# Nanobody variants against a Myxococcota protein

Target, a putative restriction endonuclease domain-containing protein from Myxococcota: MFLQEPELHLDSDVLVPDLAGWRRERMPEVPDVVGIELVPDWLCEVLSPSTEKLDRARKMAVYAREGVRHLWLVDPRPQTLEVYRLEDGRWLLLGTHAGNNQVHAEPFEALPMDLSSLWAR

Starting nanobody, numbered sequentially along the chain: EVQLQASGGGLVQAGGSLRLSCAASRSISPNLFTGWYRQAPGKQRELVASIMFTGGEFYPDSVKGRFAISRDNAENTVYLQMNSLKPEDTAVYYCNTFGGGFSGFWGQGTQVTVSS

Computed backbone of the complex, before any changes:
């Protein structure tokens, strides 16, 4: 299950990632609520010129606290995708992908994707 | 579980057009990635069009300018418009997306045959 710009209510924090995903067994249906309290299995943040480094660091800390298993950071300027996995409460950078390559990025390694479409505005 | 069904294939003369449809059995919210793939006999399956949640599209050089992907979220359908078809485009065409479990799901393909 994927939701674009979902309003997440994680403990006392409210965050709106660009995209969040839940395994179907955890979220079989789109919930009929304003704020979603179920922690995503994966989420993606698309960095923008107005995004401050401190705000990014704060969001990553909240996501780690709440147990988000995978995080993607997309930066359209350098055209990079950073793929993180949560390990023992800390973000492990699995890799940085750039350019127009097809990749097998966790947790979606079963379906090759071409990254060039991530950089579209 | 979500099922993906590709349809709209057939026999067409070179230079002709076809529009393929990929319909989901249940509502699919905006998805991370949807792709059209094709596989000719004895060849590996290749990506020929895709669309990301950002709206960004990808086409390999072999089909760029001839193929166009589009999404209709209200109908839970993704389309592939294929123009200026060539015999080299003959293949079984598949659509795929991340429905459940993040694994992707390969449904049955639709045969496209382009006669010279």
């Amino acid at each position: 299950m994927f939701l674009q710009e979902p309003e997440l209510h994680l403990d006392s924090d409210v965050l709106v990632p660009d995209l969040a995903g839940w395994r179907r067994e955890r979220m079989p249906e789109v919930p009929d609520v304003v704020g979603i309290e179920l922690v995503p299995d994966w989420l993606c943040e698309v960095l923008s010129p107005s995004t401050e480094k401190l705000d990014r660091a704060r969001k990553m800390a909240v996501y780690a606290r709440e147990g988000v298993r995978h995080l993607w950071l997309v930066d359209p300027r350098p055209q990079t995708l950073e793929v993180y996995r949560l390990e023992d409460g800390r973000w492990l950078l699995l890799g940085t992908h750039a350019g127009n390559n097809q990749v097998h990025a966790e947790p979606f390694e079963a379906l090759p994707m071409d990254l060039s479409s991530l950089w579209a505005r | 579980e979500v099922q993906l069904q590709a349809s709209g294939g057939g026999l067409v003369q070179a230079g002709g057009s076809l529009r393929l449809s990929c319909a989901a059995s249940r509502s699919i919210s905006p998805n991370l990635f949807t792709g059209w793939y094709r596989q000719a006999p004895g060849k590996q399956r290749e990506l020929v069009a895709s669309i990301m949640f950002t709206g960004g599209e990808f086409y390999p050089d072999s089909v760029k300018g001839r193929f166009a992907i589009s999404r209709d979220n209200a109908e839970n359908t993704v389309y592939l418009q294929m123009n200026s078809l060539k015999p080299e485009d003959t293949a079984v065409y598949y659509c795929n997306t991340f429905g459940g479990g993040f694994s992707g799901f390969w449904g049955q393909g639709t045969q496209v045959t382009v006669s010279s």

All structures here are computed, and every effect on binding is a prediction rather than a measurement.

## 1. N31F + F33P

Q: Is the N31F + F33P variant predicted to bind better than the starting nanobody?

A: No, it is predicted to be worse, so the start remains the parent sequence. In the binder's CDR1, Asn31 lies against target Phe2, and Phe33 against target Leu111 and Met113. The variant cannot be placed reliably. Proline may cost hydrophobic contact and constrain the loop, though the bulkier Phe31 could also contribute.

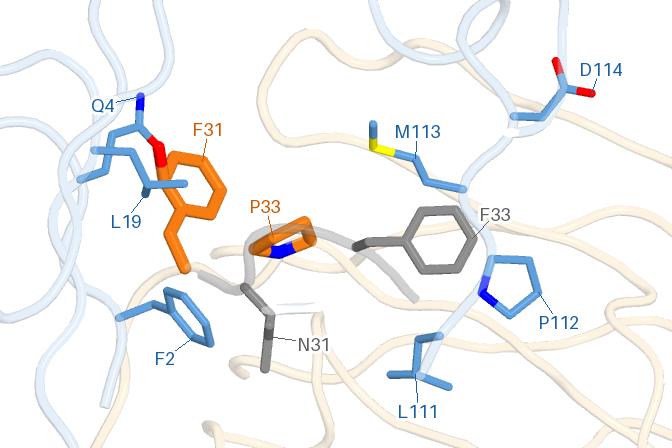
F33P and N31F near target Phe2, Leu111 and Met113, with old side chains gray, new ones orange and target residues blue. Each close-up shows one of several predicted models, with close polar atoms joined by dashes; the text follows the consensus of the predictions, so the two can differ.

## 2. F58M + F102Y

Q: How does F58M + F102Y affect the modelled bound state?

A: It is strongly destabilised. Binder Phe58 in CDR2 rests on target Asp114, while Phe102 in CDR3 nestles among target Phe2, Trp22, Trp42, Pro107, Phe108 and their neighbours. No dependable pose emerges. That largely hydrophobic site may have little room for tyrosine's hydroxyl.

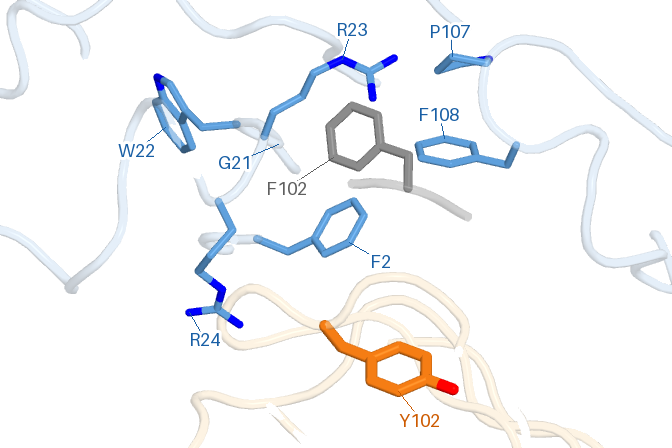
F102Y overlaid on the parent pose, near target Trp22, Pro107 and Phe108.

## 3. S50K + E57T

Q: Could you check whether S50K + E57T is expected to give the target a stronger partner?

A: No, a much weaker one is expected. Both CDR2 residues only graze target Ser117 in the parent sequence, and the variant's placement is uncertain. Such light contacts do not explain the loss, although a long, charged lysine may be hard to accommodate.

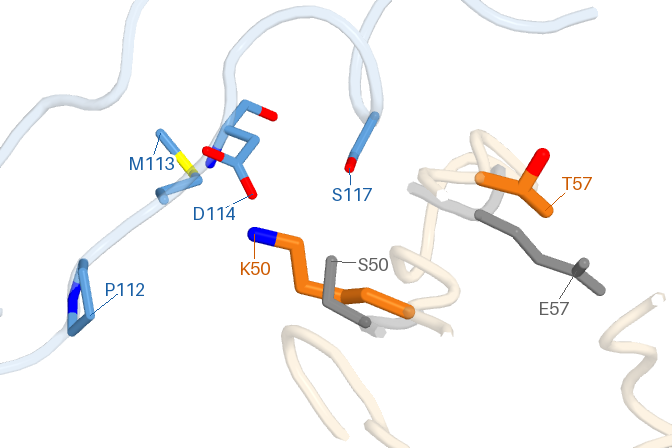
S50K and E57T near target Asp114 and Ser117.

## 4. N31F + F53S

Q: Is N31F + F53S predicted to be the better binder?

A: No, it is predicted to be far worse. Binder Asn31 contacts target Phe2, and Phe53 in CDR2 covers target Leu19, Cys44 and Val46. The variant finds no convincing pose. Small, polar serine would probably leave that nonpolar patch uncovered, but N31F may share the blame.

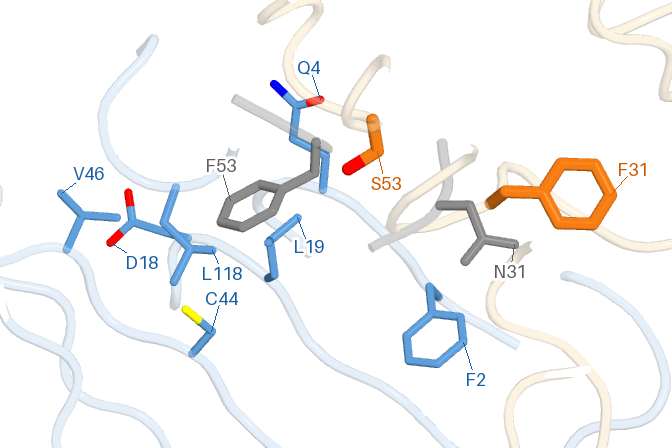
F53S and N31F near target Phe2, Leu19, Cys44 and Val46.

## 5. T54F + G101D

Q: What does T54F + G101D do to the predicted bound state?

A: It destabilises it greatly. Binder Thr54 hydrogen-bonds to the backbone of target Ser117, and the backbone of Gly101 in CDR3 bonds to target Arg23. The new binding geometry is unresolved. Phenylalanine adds bulk and lacks threonine's hydroxyl, which is one plausible cause.

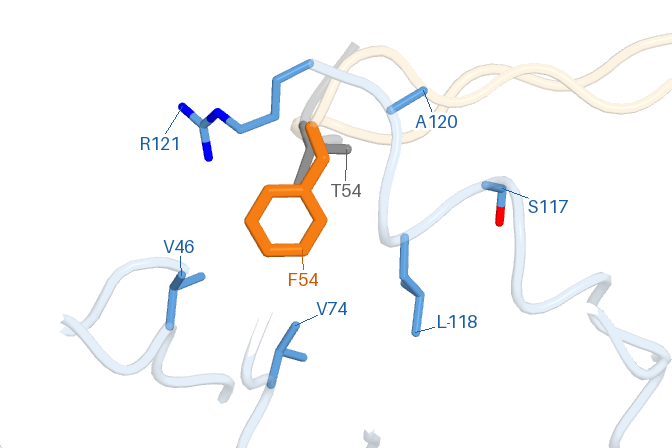
T54F near target Val46, Ser117 and Leu118.

## 6. M52L + F102D

Q: Should M52L + F102D give the target a stronger partner?

A: No, the prediction is a far weaker one. Binder Met52 in CDR2 sits against target Ser117 and Leu118, and Phe102 fills the aromatic site. No trustworthy pose results. Leucine is a conservative replacement, so suspicion falls on putting aspartate's charge in hydrophobic surroundings.

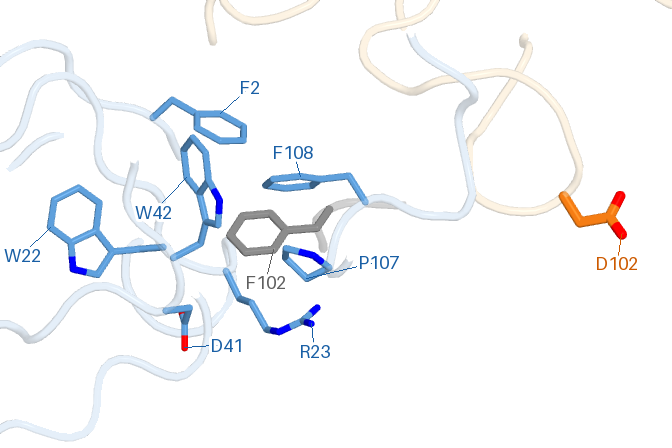
F102D overlaid on the parent pose, near target Trp22, Asp41, Trp42 and Phe108.

## 7. T54A + F102I

Q: Is the T54A + F102I variant predicted to improve on the parent sequence?

A: No, it is predicted to be much worse, with no clear binding position. Alanine cannot make Thr54's side-chain hydrogen bond to target Ser117. Isoleucine is hydrophobic but lacks the flat ring that Phe102 presents to the target's aromatic residues. Either loss could matter.

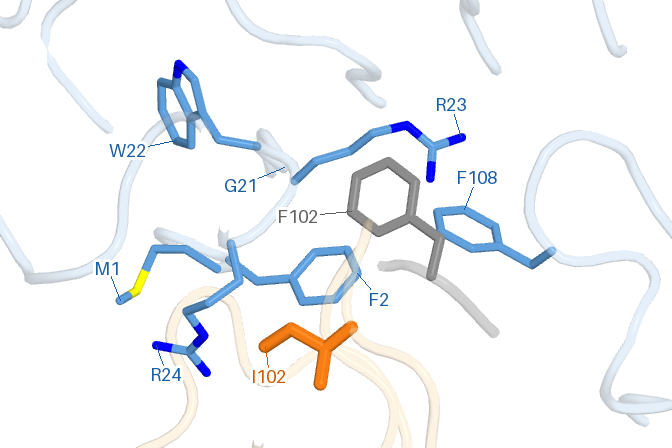
F102I overlaid on the parent pose, near target Phe2, Trp22 and Phe108.

## 8. F53Y + F98I

Q: How would you characterise the impact of F53Y + F98I on the modelled complex?

A: It is destabilised. Binder Tyr53 keeps target Leu19 and reaches Gln4, but leaves Cys44 and Val46. In CDR3, Ile98 retains target Phe108, Leu111 and Met113 but loses Phe2. Binder Leu32 also loses some packing, and Thr54 its hydrogen bond. The added hydroxyl may steer ring 53 away from its nonpolar patch.

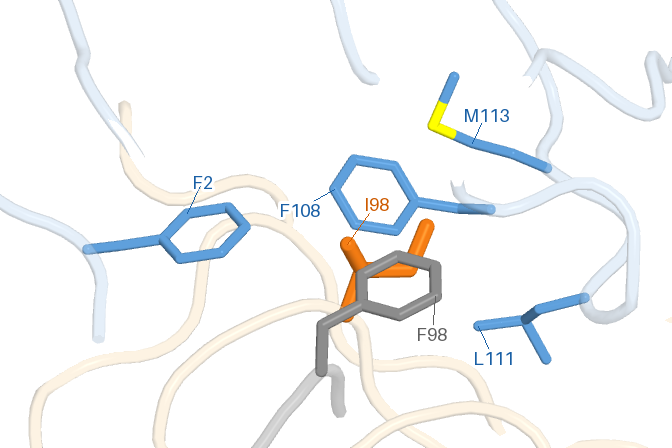
F98I beside target Phe2, Phe108, Leu111 and Met113.

## 9. T54F + F102W

Q: Could you check whether T54F + F102W is predicted to make a stronger partner?

A: No, a far weaker one, and its pose is undetermined. Phe54 cannot supply the hydroxyl that bonds to target Ser117. Tryptophan may be too large for the site around binder Phe102, though T54F also appears in an earlier poor variant.

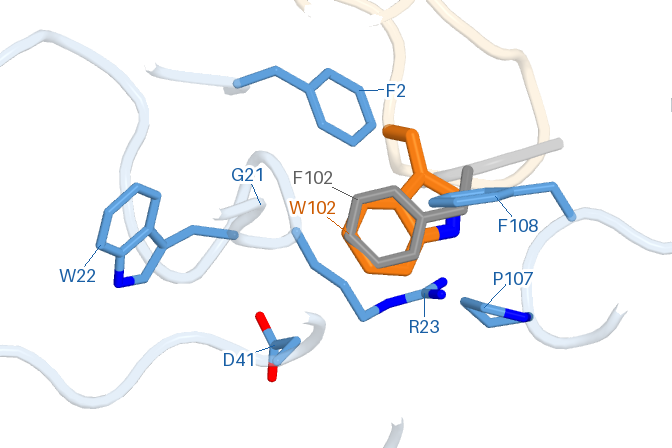
F102W near target Trp22, Pro107 and Phe108.

## 10. F33A + E57T

Q: Is F33A + E57T expected to be the better binder?

A: No, it is expected to be far worse, and it cannot be positioned with confidence. Alanine removes the ring that covers target Leu111 and Met113, while Glu57 only brushes target Ser117. Lost hydrophobic packing is a reasonable explanation, but E57T is not cleared.

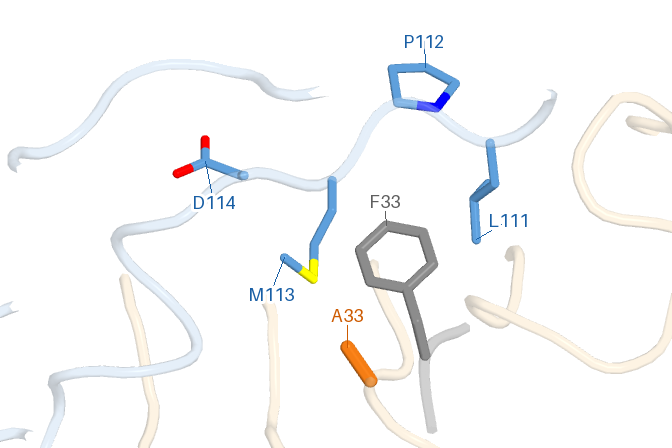
F33A near target Leu111 and Met113.

## 11. G99A + G101D

Q: How does G99A + G101D affect the predicted bound state?

A: It is stabilised, and this variant becomes the parent sequence. The contacts do not explain why. Binder position 99 goes from skimming target Met1 to having no stable contact. Asp101 only brushes Met1, without Gly101's backbone bond to target Arg23, and binder Phe33 loses target Leu111.

Replacing glycines may stiffen CDR3, and aspartate may complement target Arg23 and Arg24. With G101D accepted here, T54F looks the likelier problem in variant 5.

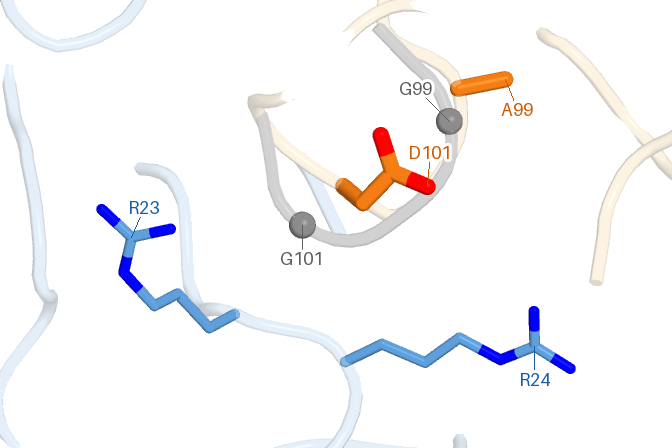
G101D and G99A near target Arg23 and Arg24.

## 12. G100N + F102K

Q: Would G100N + F102K give the target a stronger partner than the new parent sequence?

A: No, a much weaker one is predicted. Binder Gly100 lightly touches target Met1 and Arg24, and Phe102 occupies the aromatic site, but neither replacement holds a steady contact. The binder shifts and loses Thr54's hydrogen bond. Lysine probably suits a hydrophobic site flanked by target Arg23 poorly.

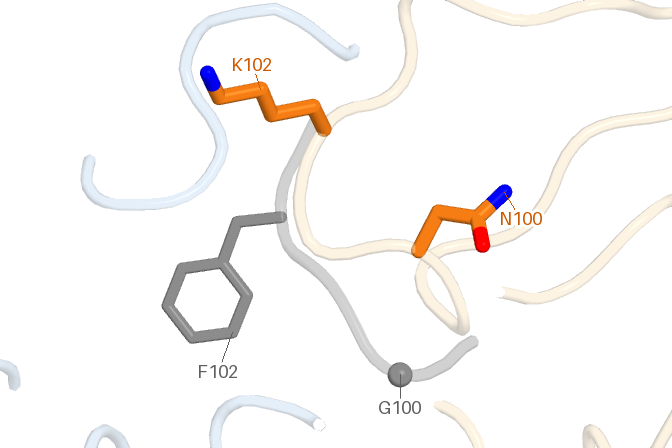
F102K and G100N, with the old binder overlaid on the new pose and no target residue close enough to draw.

## 13. F53G + G56E

Q: Is F53G + G56E predicted to bind better?

A: No, far worse, with no credible pose. Glycine strips away the ring that lies on target Leu19 and Cys44. Glutamate adds bulk and charge where binder Gly56 just reaches target Ser117, and may strain CDR2. The result fits a need for nonpolar bulk at position 53.

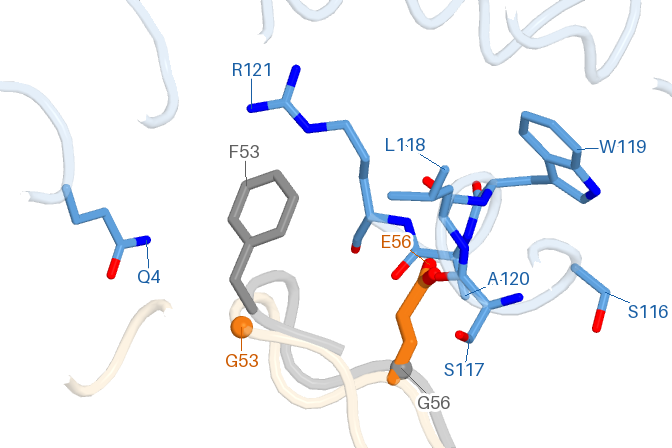
F53G and G56E overlaid on the parent pose, near target Gln4, Ser117 and Leu118.

## 14. N31G + F98I

Q: What is the impact of N31G + F98I on the modelled bound state?

A: It is essentially unaltered, and the parent sequence stays. Binder position 31 still grazes target Phe2, and Ile98 keeps phenylalanine's contacts with target Phe2, Phe108, Leu111 and Met113.

Binder Ser50 and the Phe53 backbone gain hydrogen bonds to target Ser117 and Gln4, while Tyr37 and Thr54 lose theirs. These trades may cancel. Isoleucine seems adequate at 98, which points toward F53Y as the problem in variant 8.

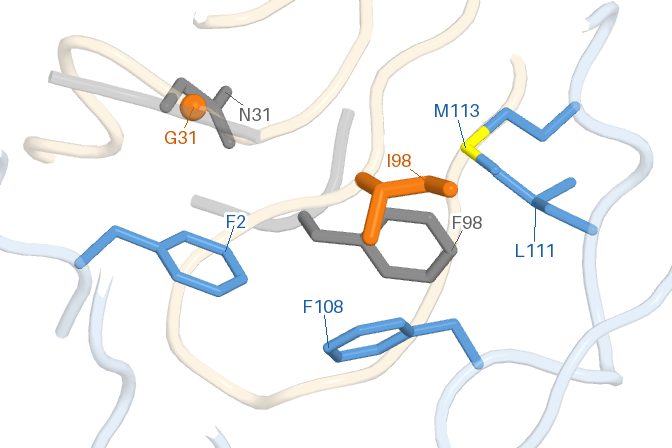
F98I and N31G near target Phe2, Phe108, Leu111 and Met113.

## 15. F98I + G104A

Q: Could you check whether F98I + G104A is expected to make a stronger partner?

A: Yes, a stronger one is expected, and it becomes the parent sequence. In CDR3, Ala104 packs against target Ala110 and Leu111, which glycine scarcely reaches. Ile98 holds target Phe2, Phe108 and Leu111 but gives up Met113.

Binder Phe33 and Tyr37 gain packing on Leu111, and Asn31 gains Phe2 as Phe102 loses it. A closer fit around Leu111 may explain the gain, though neither replacement is tested alone.

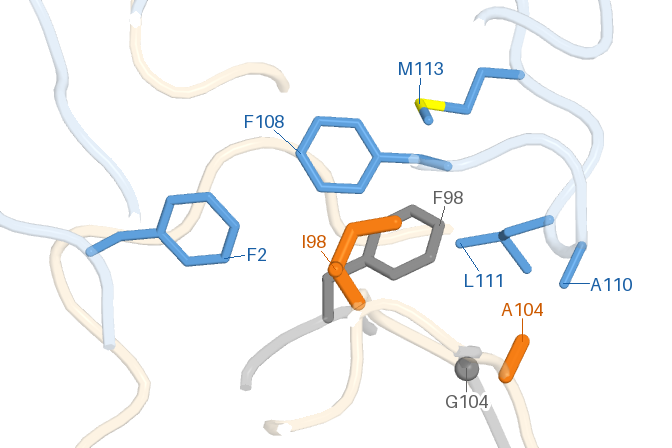
F98I and G104A near target Phe108, Ala110 and Leu111.

## 16. F58Y + I98G

Q: Is F58Y + I98G predicted to be the better binder?

A: No, it is predicted to be worse. Binder Tyr58 only skims target Asp114, where phenylalanine packs. Gly98 loses target Phe108 and hardly reaches Phe2 or Leu111. Binder Pro30 and Phe53 also lose target Leu3 and Asp18, respectively. Removing the side chain at 98 probably leaves a hydrophobic gap.

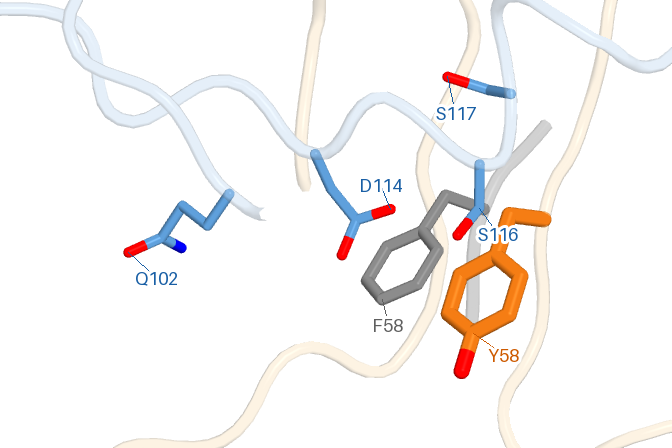
F58Y near target Asp114, Ser116 and Ser117.

## The final design and what the target wants

Variant 15 is the best overall, carrying F98I + G99A + G101D + G104A. It is predicted to bind far better than the start, with moderate confidence in the modelled interface.

Final sequence: EVQLQASGGGLVQAGGSLRLSCAASRSISPNLFTGWYRQAPGKQRELVASIMFTGGEFYPDSVKGRFAISRDNAENTVYLQMNSLKPEDTAVYYCNTIAGDFSAFWGQGTQVTVSS

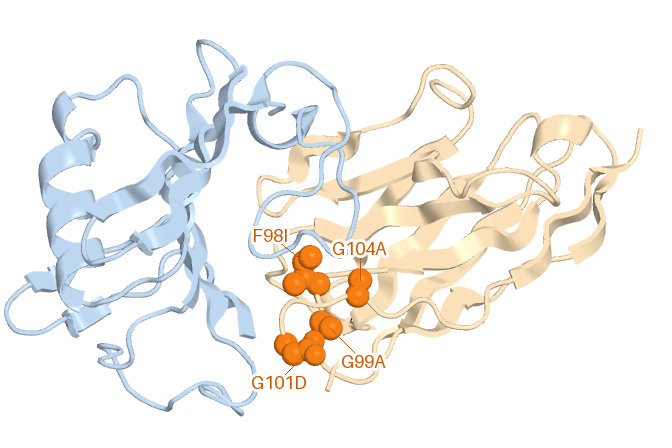
The final complex, with the target pale blue, the binder pale orange and the side chains that differ from the start as orange spheres.

The predictions favor broad hydrophobic coverage. Binder Phe102 fills the site around target Trp22, Trp42, Pro107 and Phe108, and every variant replacing it fares far worse. Binder Leu32 covers target Phe2, Leu19 and Trp72, while Phe53 covers Leu19, Cys44 and Leu118. Target Leu111 is enclosed by binder Phe33, Tyr37, Ile98, Ala104 and Trp106. Position 98 appears to need nonpolar bulk but no ring, and small alanine suits 104.

Polar contacts complete the final model. Binder Tyr37 and Thr54 bond to the backbones of target Pro112 and Ser117, and the backbone at binder Gly100 and Asp101 bonds to target Arg24 and Arg23, respectively.

Because replacements come in pairs, the lessons for single positions are inferences. The predictions favor keeping phenylalanine at 33, 53, 58 and 102 and threonine at 54. They argue against shrinking the hydrophobic anchors to glycine, alanine or serine, adding hydroxyls to their rings, or putting a charge at 102.